Biochemist: Which surface of the target does this nanobody cover? The target is an unclassified Brachyspira protein, possibly just one domain of it.

Target sequence: MDLVTKYLDDHKIDFNILTESIITIWHNDTFFEILKDDTKYIIKTCNEELDFKVLETSFDVGNLIFKLAKILNYPI

Starting nanobody: QLQLVESGGGLVQAGGSLRLSCTASGSTNEMGWFRQGPGKEREFVAVIIIIVGRLYYVDSVKGRFTISRDNAKNTLYLQMNSLKSEDTAVYYCAAGIRPRERYDYWGKGTRVTVSS

Here is the predicted structure of the unmutated complex.
Amino acid sequence: MDLVTKYLDDHKIDFNILTESIITIWHNDTFFEILKDDTKYIIKTCNEELDFKVLETSFDVGNLIFKLAKILNYPI
Amino acid sequence: QLQLVESGGGLVQAGGSLRLSCTASGSTNEMGWFRQGPGKEREFVAVIIIIVGRLYYVDSVKGRFTISRDNAKNTLYLQMNSLKSEDTAVYYCAAGIRPRERYDYWGKGTRVTVSS
């Protein structure tokens, strides 16, 4: 998760590190969470009806950052 | 300036229960409980993302601790059951007011001591 937090910090995106496995993000008034387990990373978001859905699943941090960059509309 | 006042700490025997309260002086977007044990760094315990209703717990307290909020009283609670000696710490209430603000506001803390 260190590379993820560096990416977010480099782009001045607001985030909180709750644990090594959980990062919360606020971007353009949209809430995202990044969850890590032993095998994968999951990006979830909440819609205006407060339903959480999976946006992306990644099996390595490089792919996660690539997908995160596309979701947040930022360069890598 | 947002003010946070914790209460409910004390001495309790292992296996016991305790309920912490935190009253905020104004509206908040995120609130949570953090703790610092003797000789340890401060760690996340439980957080609520108020506007979306999302709850998070550190693994060591899952199934034992419950975070909740009374919106009418602007008060955050932490119900702590099945307490263990490793739960001994100063517990801090923390809050952020805007979606983009981290936990910028902290209470003074309330001490919880769990005896064997």

Structural biologist: It covers a face of beta strands, where the target's L18, W26, F31 and F52 offer hydrophobic packing alongside polar N16 and acidic E33. Every structure and binding change we discuss is computed from predicted interfaces rather than measured. Numbering is sequential along each chain, not by an antibody scheme.

Biochemist: Let's call the best design at each point the parent sequence. With the replacements E30->N and R100->N, would the binder hold the target more firmly?

Structural biologist: No, less firmly, by prediction. In the parent sequence, E30 hydrogen-bonds to the target's N16 and W26, while R100 only grazes target D14. The mutant can't be placed reliably, so blaming the loss of those bonds is an inference.

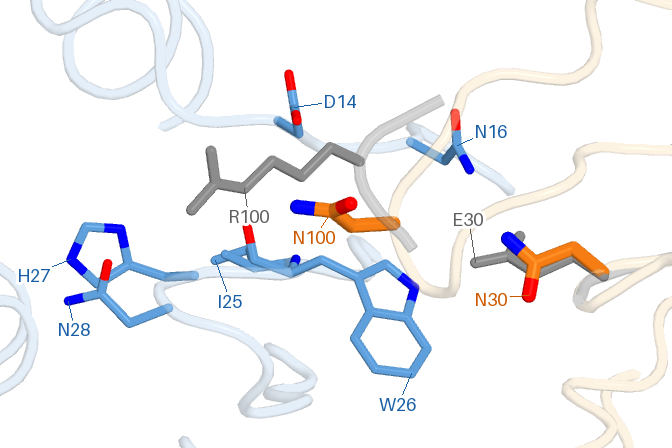
E30->N and R100->N overlaid on the earlier pose, with old side chains gray, new ones orange, and target residues including D14, N16 and W26 blue. Dashes in these pictures mark polar contacts in a single prediction; a bond that most other predictions lack is treated as absent in the text.

Biochemist: Should I expect V47->G with Y103->Q to boost binding?

Structural biologist: No, expect a decline. Binder Y103 rests against the target's N16 and L18, and binder V47 brushes that leucine. Both replacements remove nonpolar surface, which may matter here, though the mutant's pose is uncertain.

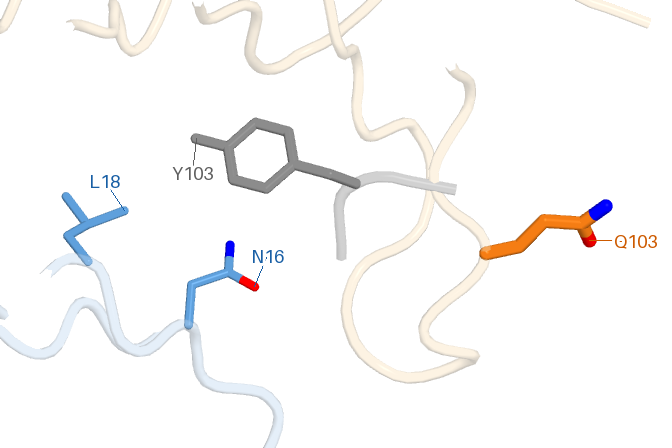
Y103->Q overlaid on the earlier pose, beside target N16 and L18.

Biochemist: Tell me if I51->R with P99->Y compromises binding.

Structural biologist: It doesn't; it strengthens predicted binding. R51 keeps the isoleucine's packing against target W26 and adds a salt bridge to target D29. Y99 also meets W26, whereas proline has no steady partner. Either could contribute, and both enter the parent sequence.

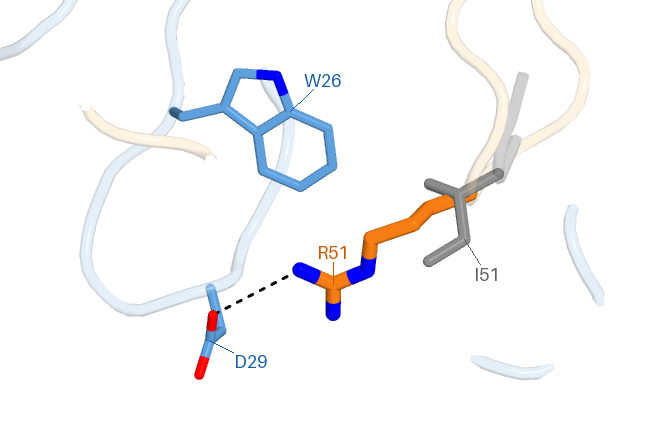
I51->R with target W26 and D29.

Biochemist: How does binding shift, if at all, with G96->I and R100->N?

Structural biologist: It hardly shifts in the model. I96 reaches target N16, which glycine doesn't, but binder R102 loses its contact there, and position 100 goes from packing against target D14 to skimming it. Gains and losses may cancel, and neither replacement is kept.

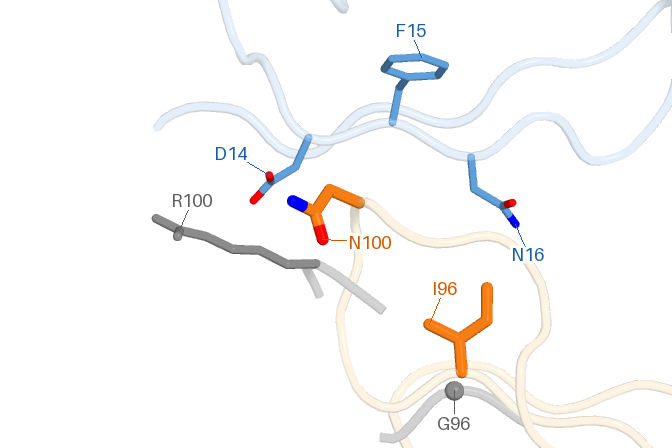
G96->I and R100->N near target D14, F15 and N16, with the old binder overlaid on the new pose.

Biochemist: Would the mutant with Y99->G and Y103->W bind less well than the parent sequence?

Structural biologist: No, it's predicted to bind about as well, and isn't carried forward. Glycine gives up the packing on target W26, while W103, like tyrosine, only brushes target N16 and L18. Binder R100 and R102 lose contacts too. This hints that the ring at 99 is dispensable.

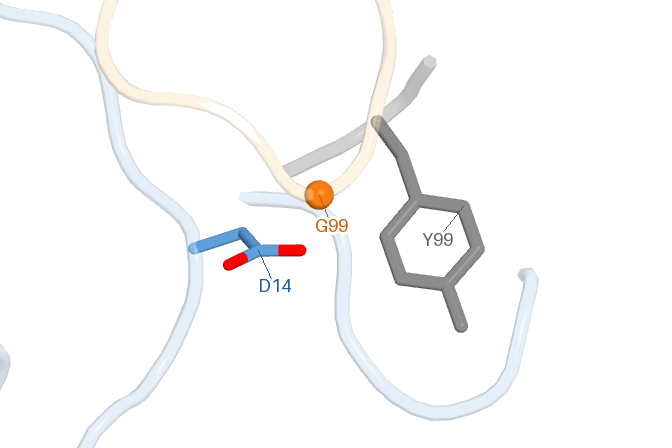
Y99->G near target D14, with the old binder overlaid on the new pose.

Biochemist: Would R54->Y with Y56->F give a firmer hold?

Structural biologist: No, the predicted hold is far weaker. In the parent sequence, R54 forms a salt bridge with target E33 and leans on target F52. Binder Y56 hydrogen-bonds to the same glutamate while lying on the target's L18, I22, T24 and F31. The mutant has no dependable pose, but it lacks both the charge and the original hydroxyl that serve E33.

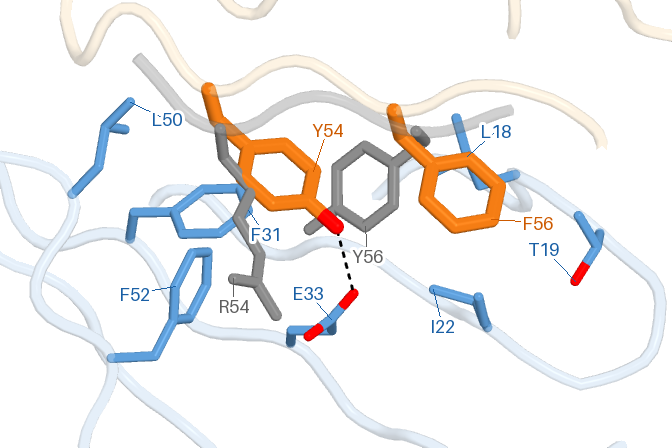
R54->Y and Y56->F with target L18, F31, E33 and F52.

Biochemist: Is a boost likely from R54->K with Y56->F?

Structural biologist: No, expect a decline. Lysine keeps the positive charge, which may be why this fares less badly than tyrosine, but it lacks arginine's flat, forked head for pairing with target E33. Without a trustworthy pose, that remains conjecture.

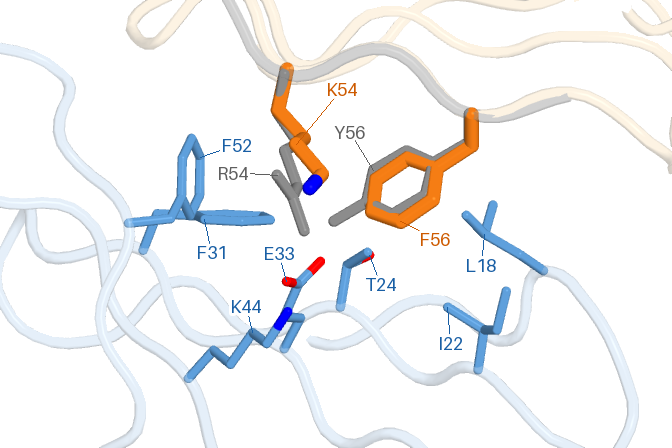
R54->K and Y56->F with target E33, K44 and F52.

Biochemist: Does Y56->F with Y103->H compromise binding?

Structural biologist: No, modelled binding is intact, though the parent sequence stays. F56 loses the hydrogen bond to target E33 but still covers target L18, I22 and T24, and H103 gives up only faint contacts. Since the hydroxyl seems expendable, replacing R54 probably explains the previous two declines.

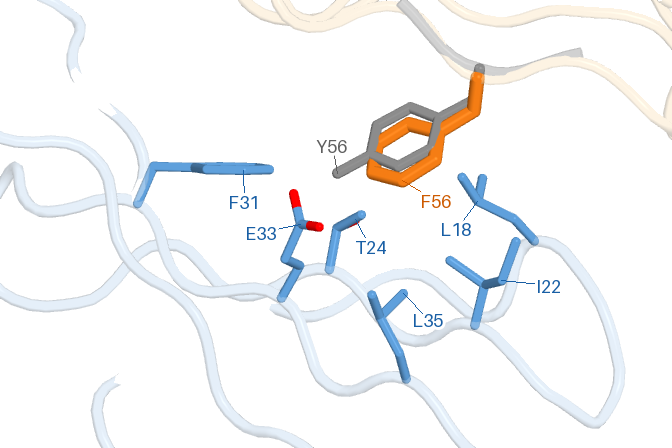
Y56->F with target L18, I22, T24 and E33.

Biochemist: Can you tell me how binding shifts with R54->Y and Y56->M?

Structural biologist: It shifts sharply downward in the prediction. The mutant lacks the charge that pairs with target E33 and the ring that covers target L18, I22 and T24. Flexible methionine may be a poor substitute, but there is no reliable pose, and the effects can't be separated.

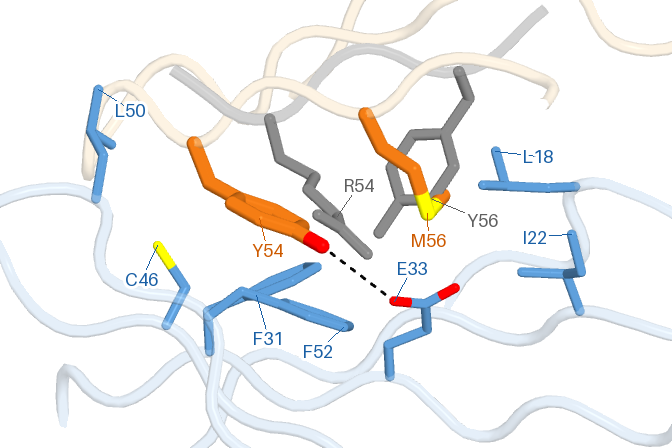
R54->Y and Y56->M with target L18, I22, E33 and F52.

Biochemist: Would Y99->V with E101->K bind less well than the parent sequence?

Structural biologist: No, about as well, as computed, and neither is kept. Valine only grazes target W26, and position 101 has no steady partner with either charge. Losing Y99 again costs little, which points to R51 as the likelier source of the earlier gain.

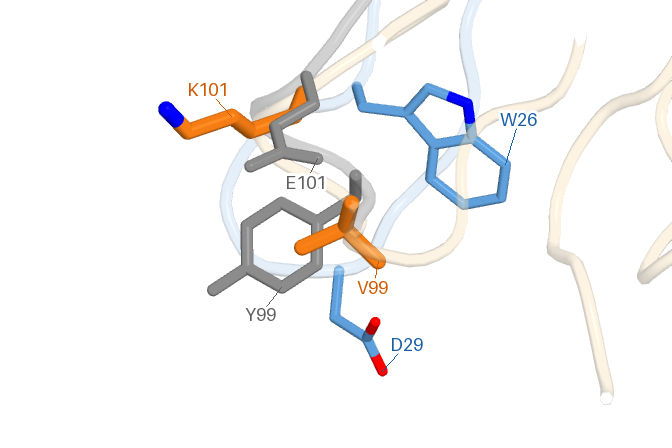
Y99->V and E101->K with target W26 and D29.

Biochemist: If the binder carried G96->I and Y103->W, would it hold on more firmly?

Structural biologist: Yes, more firmly, the model says. I96 adds packing on target N16. W103 turns a glancing contact into packing on target L18, with a hydrogen bond to its backbone. The binder's E30, V47 and I49 also close around L18, although I49 and V52 lose contacts elsewhere. Each replacement has appeared in a neutral pair, so they may cooperate, or their earlier partners may mask a benefit. Both join the parent sequence.

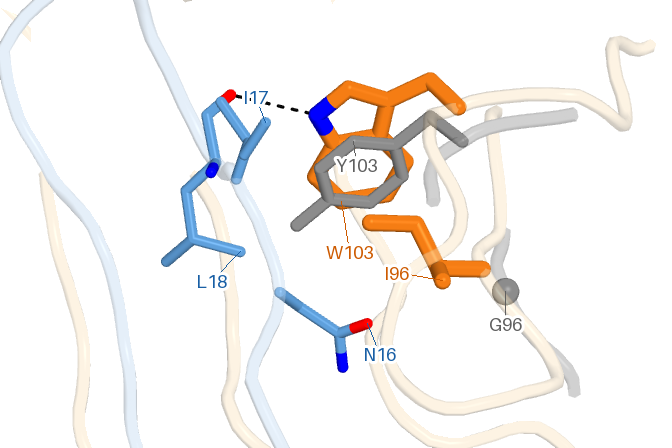
G96->I and Y103->W near target N16, I17 and L18, with the old binder overlaid on the new pose.

Biochemist: Should I expect a boost from R100->L with R102->Y?

Structural biologist: No, expect a steep decline. In the new parent sequence, R100 forms salt bridges with target D9 and D14 and hydrogen-bonds to the backbone of target K12. Leucine keeps the packing and backbone bond with target F15 but loses those polar links. Y102 sits closer against target I17, apparently without compensating.

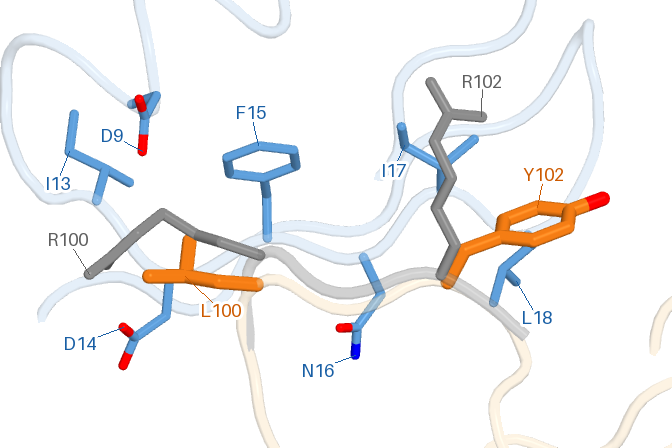
R100->L and R102->Y with target D9, D14, F15 and I17.

Biochemist: Tell me if R100->S alone compromises binding.

Structural biologist: Yes, predicted binding is compromised. Serine makes just a backbone hydrogen bond to target N16, both salt bridges vanish, and binder E101 ends up near the like-charged target D9. This isolates R100 as valuable here. The earlier tolerance of asparagine probably reflects a parent sequence in which those bridges aren't formed.

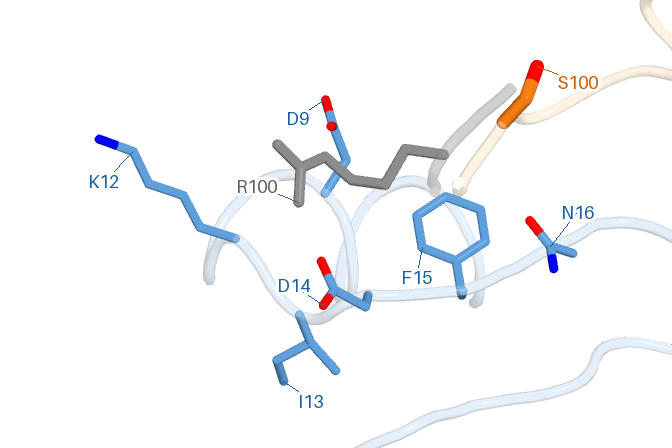
R100->S with target D9, K12, D14 and N16.

Biochemist: Which way, if any, does binding shift with I49->V?

Structural biologist: Strongly upward in the prediction, and V49 enters the parent sequence. Isoleucine presses on the target's L18, T24 and F31, whereas valine only skims these and W26. Binder R102 also gains packing on target I17. The contacts don't explain so large a gain; perhaps the smaller side chain relieves crowding.

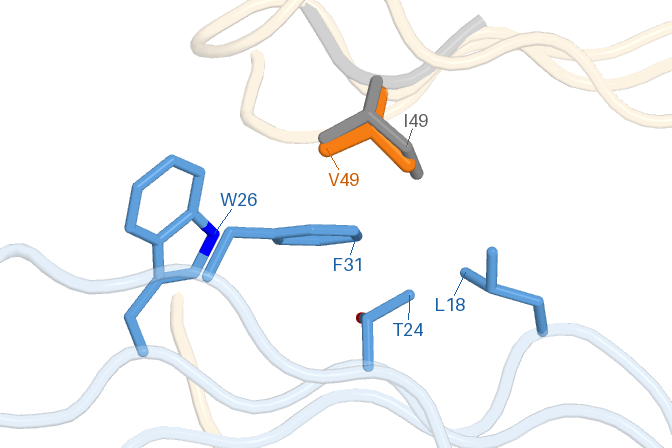
I49->V with target L18, T24, W26 and F31.

Biochemist: Would the mutant with G53->I and R100->H bind less well?

Structural biologist: Yes, far less well, by prediction. Position 53 hardly meets target L50 either way. H100 hydrogen-bonds to target D9 and the nearby backbone but, being mostly neutral, replaces neither salt bridge. That is a plausible cause, although losing glycine's flexibility could also hurt.

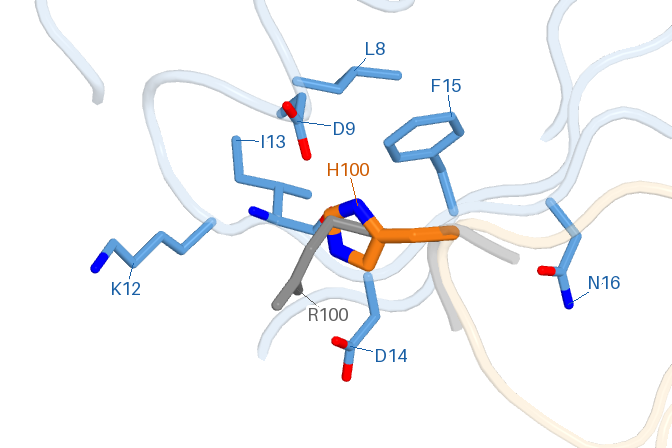
R100->H with target D9, I13, D14 and F15.

Biochemist: With R51->L and Y99->L, would the grip be firmer?

Structural biologist: No, the modelled grip is much weaker. Both leucines still lie against target W26, and L99 retains contact with target D14, but the salt bridge to target D29 is gone. Given how tolerant position 99 seems earlier, I suspect the lost charge at 51.

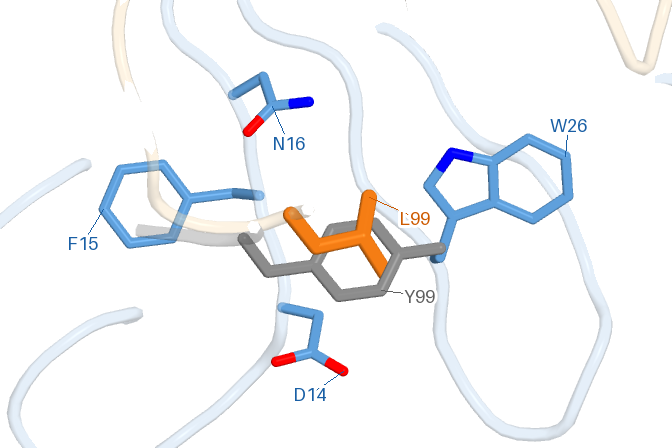
Y99->L with target D14, N16 and W26.

Biochemist: Should R51->D with R54->Y boost binding?

Structural biologist: No, expect a large decline. This removes the arginines that pair with target D29 and E33, and an aspartate at 51 might repel D29. The mutant's placement is too uncertain to confirm that.

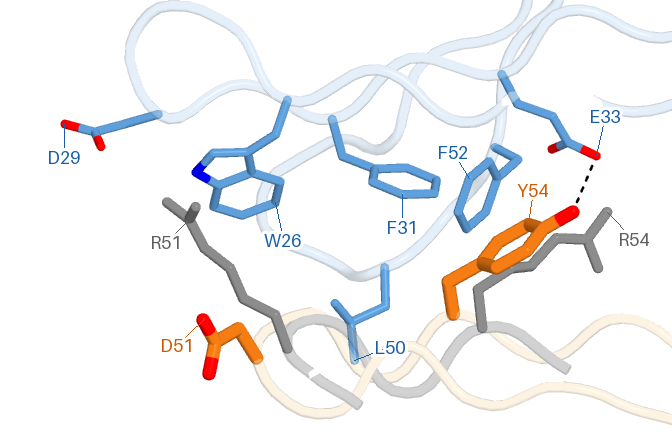
R51->D and R54->Y with target W26, D29, E33 and F52.

Biochemist: Does Y56->I with Y99->W compromise binding?

Structural biologist: Yes, severely, according to the model. Of tyrosine's target partners, L18, I22, T24 and E33, I56 retains only I22. W99 adds target F15 and N16 to the existing contacts with D14 and W26, so the missing ring at 56 is the likelier cause.

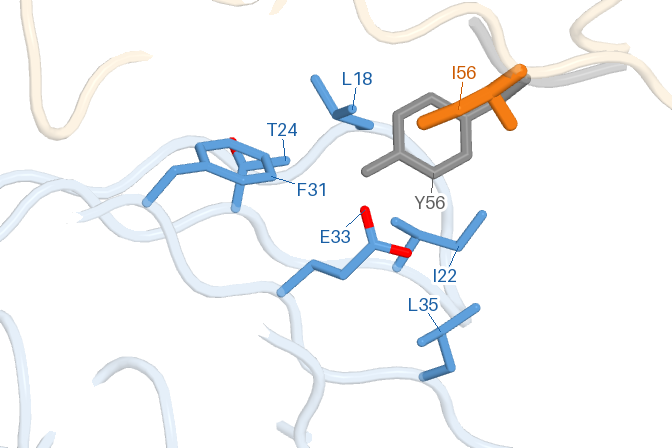
Y56->I with target L18, I22, T24 and E33.

Biochemist: Which design comes out best overall?

Structural biologist: The one carrying I49->V, I51->R, G96->I, P99->Y and Y103->W. It is predicted to bind far better than the start, with a confidently modelled interface.

Final sequence: QLQLVESGGGLVQAGGSLRLSCTASGSTNEMGWFRQGPGKEREFVAVIVIRVGRLYYVDSVKGRFTISRDNAKNTLYLQMNSLKSEDTAVYYCAAIIRYRERWDYWGKGTRVTVSS

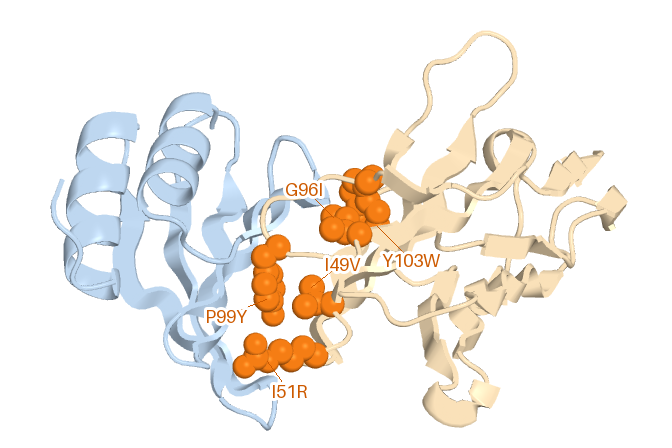
The final complex, with the target pale blue, the binder pale orange, and side chains that differ from the start as orange spheres.

Biochemist: So what does this target want from a binder?

Structural biologist: The predictions favor arginines that meet its acidic residues while lying against its aromatic rings. Binder R51 engages target D29 and W26, binder R54 engages target E33, F31 and F52, and binder R100 engages target D9, D14 and F15.

They also favor an aromatic ring at binder position 56, over target L18, I22 and T24, with the hydroxyl apparently optional. Isoleucine at 96 and tryptophan at 103 do well together against target N16 and L18. At binder position 49, valine does much better than isoleucine despite its lighter contact, while 99 and 101 appear more forgiving.

They argue against replacing those arginines, even with lysine at 54, against a nonaromatic residue at 56 and, more tentatively, against stripping away the binder's E30 or its nonpolar cover over target L18.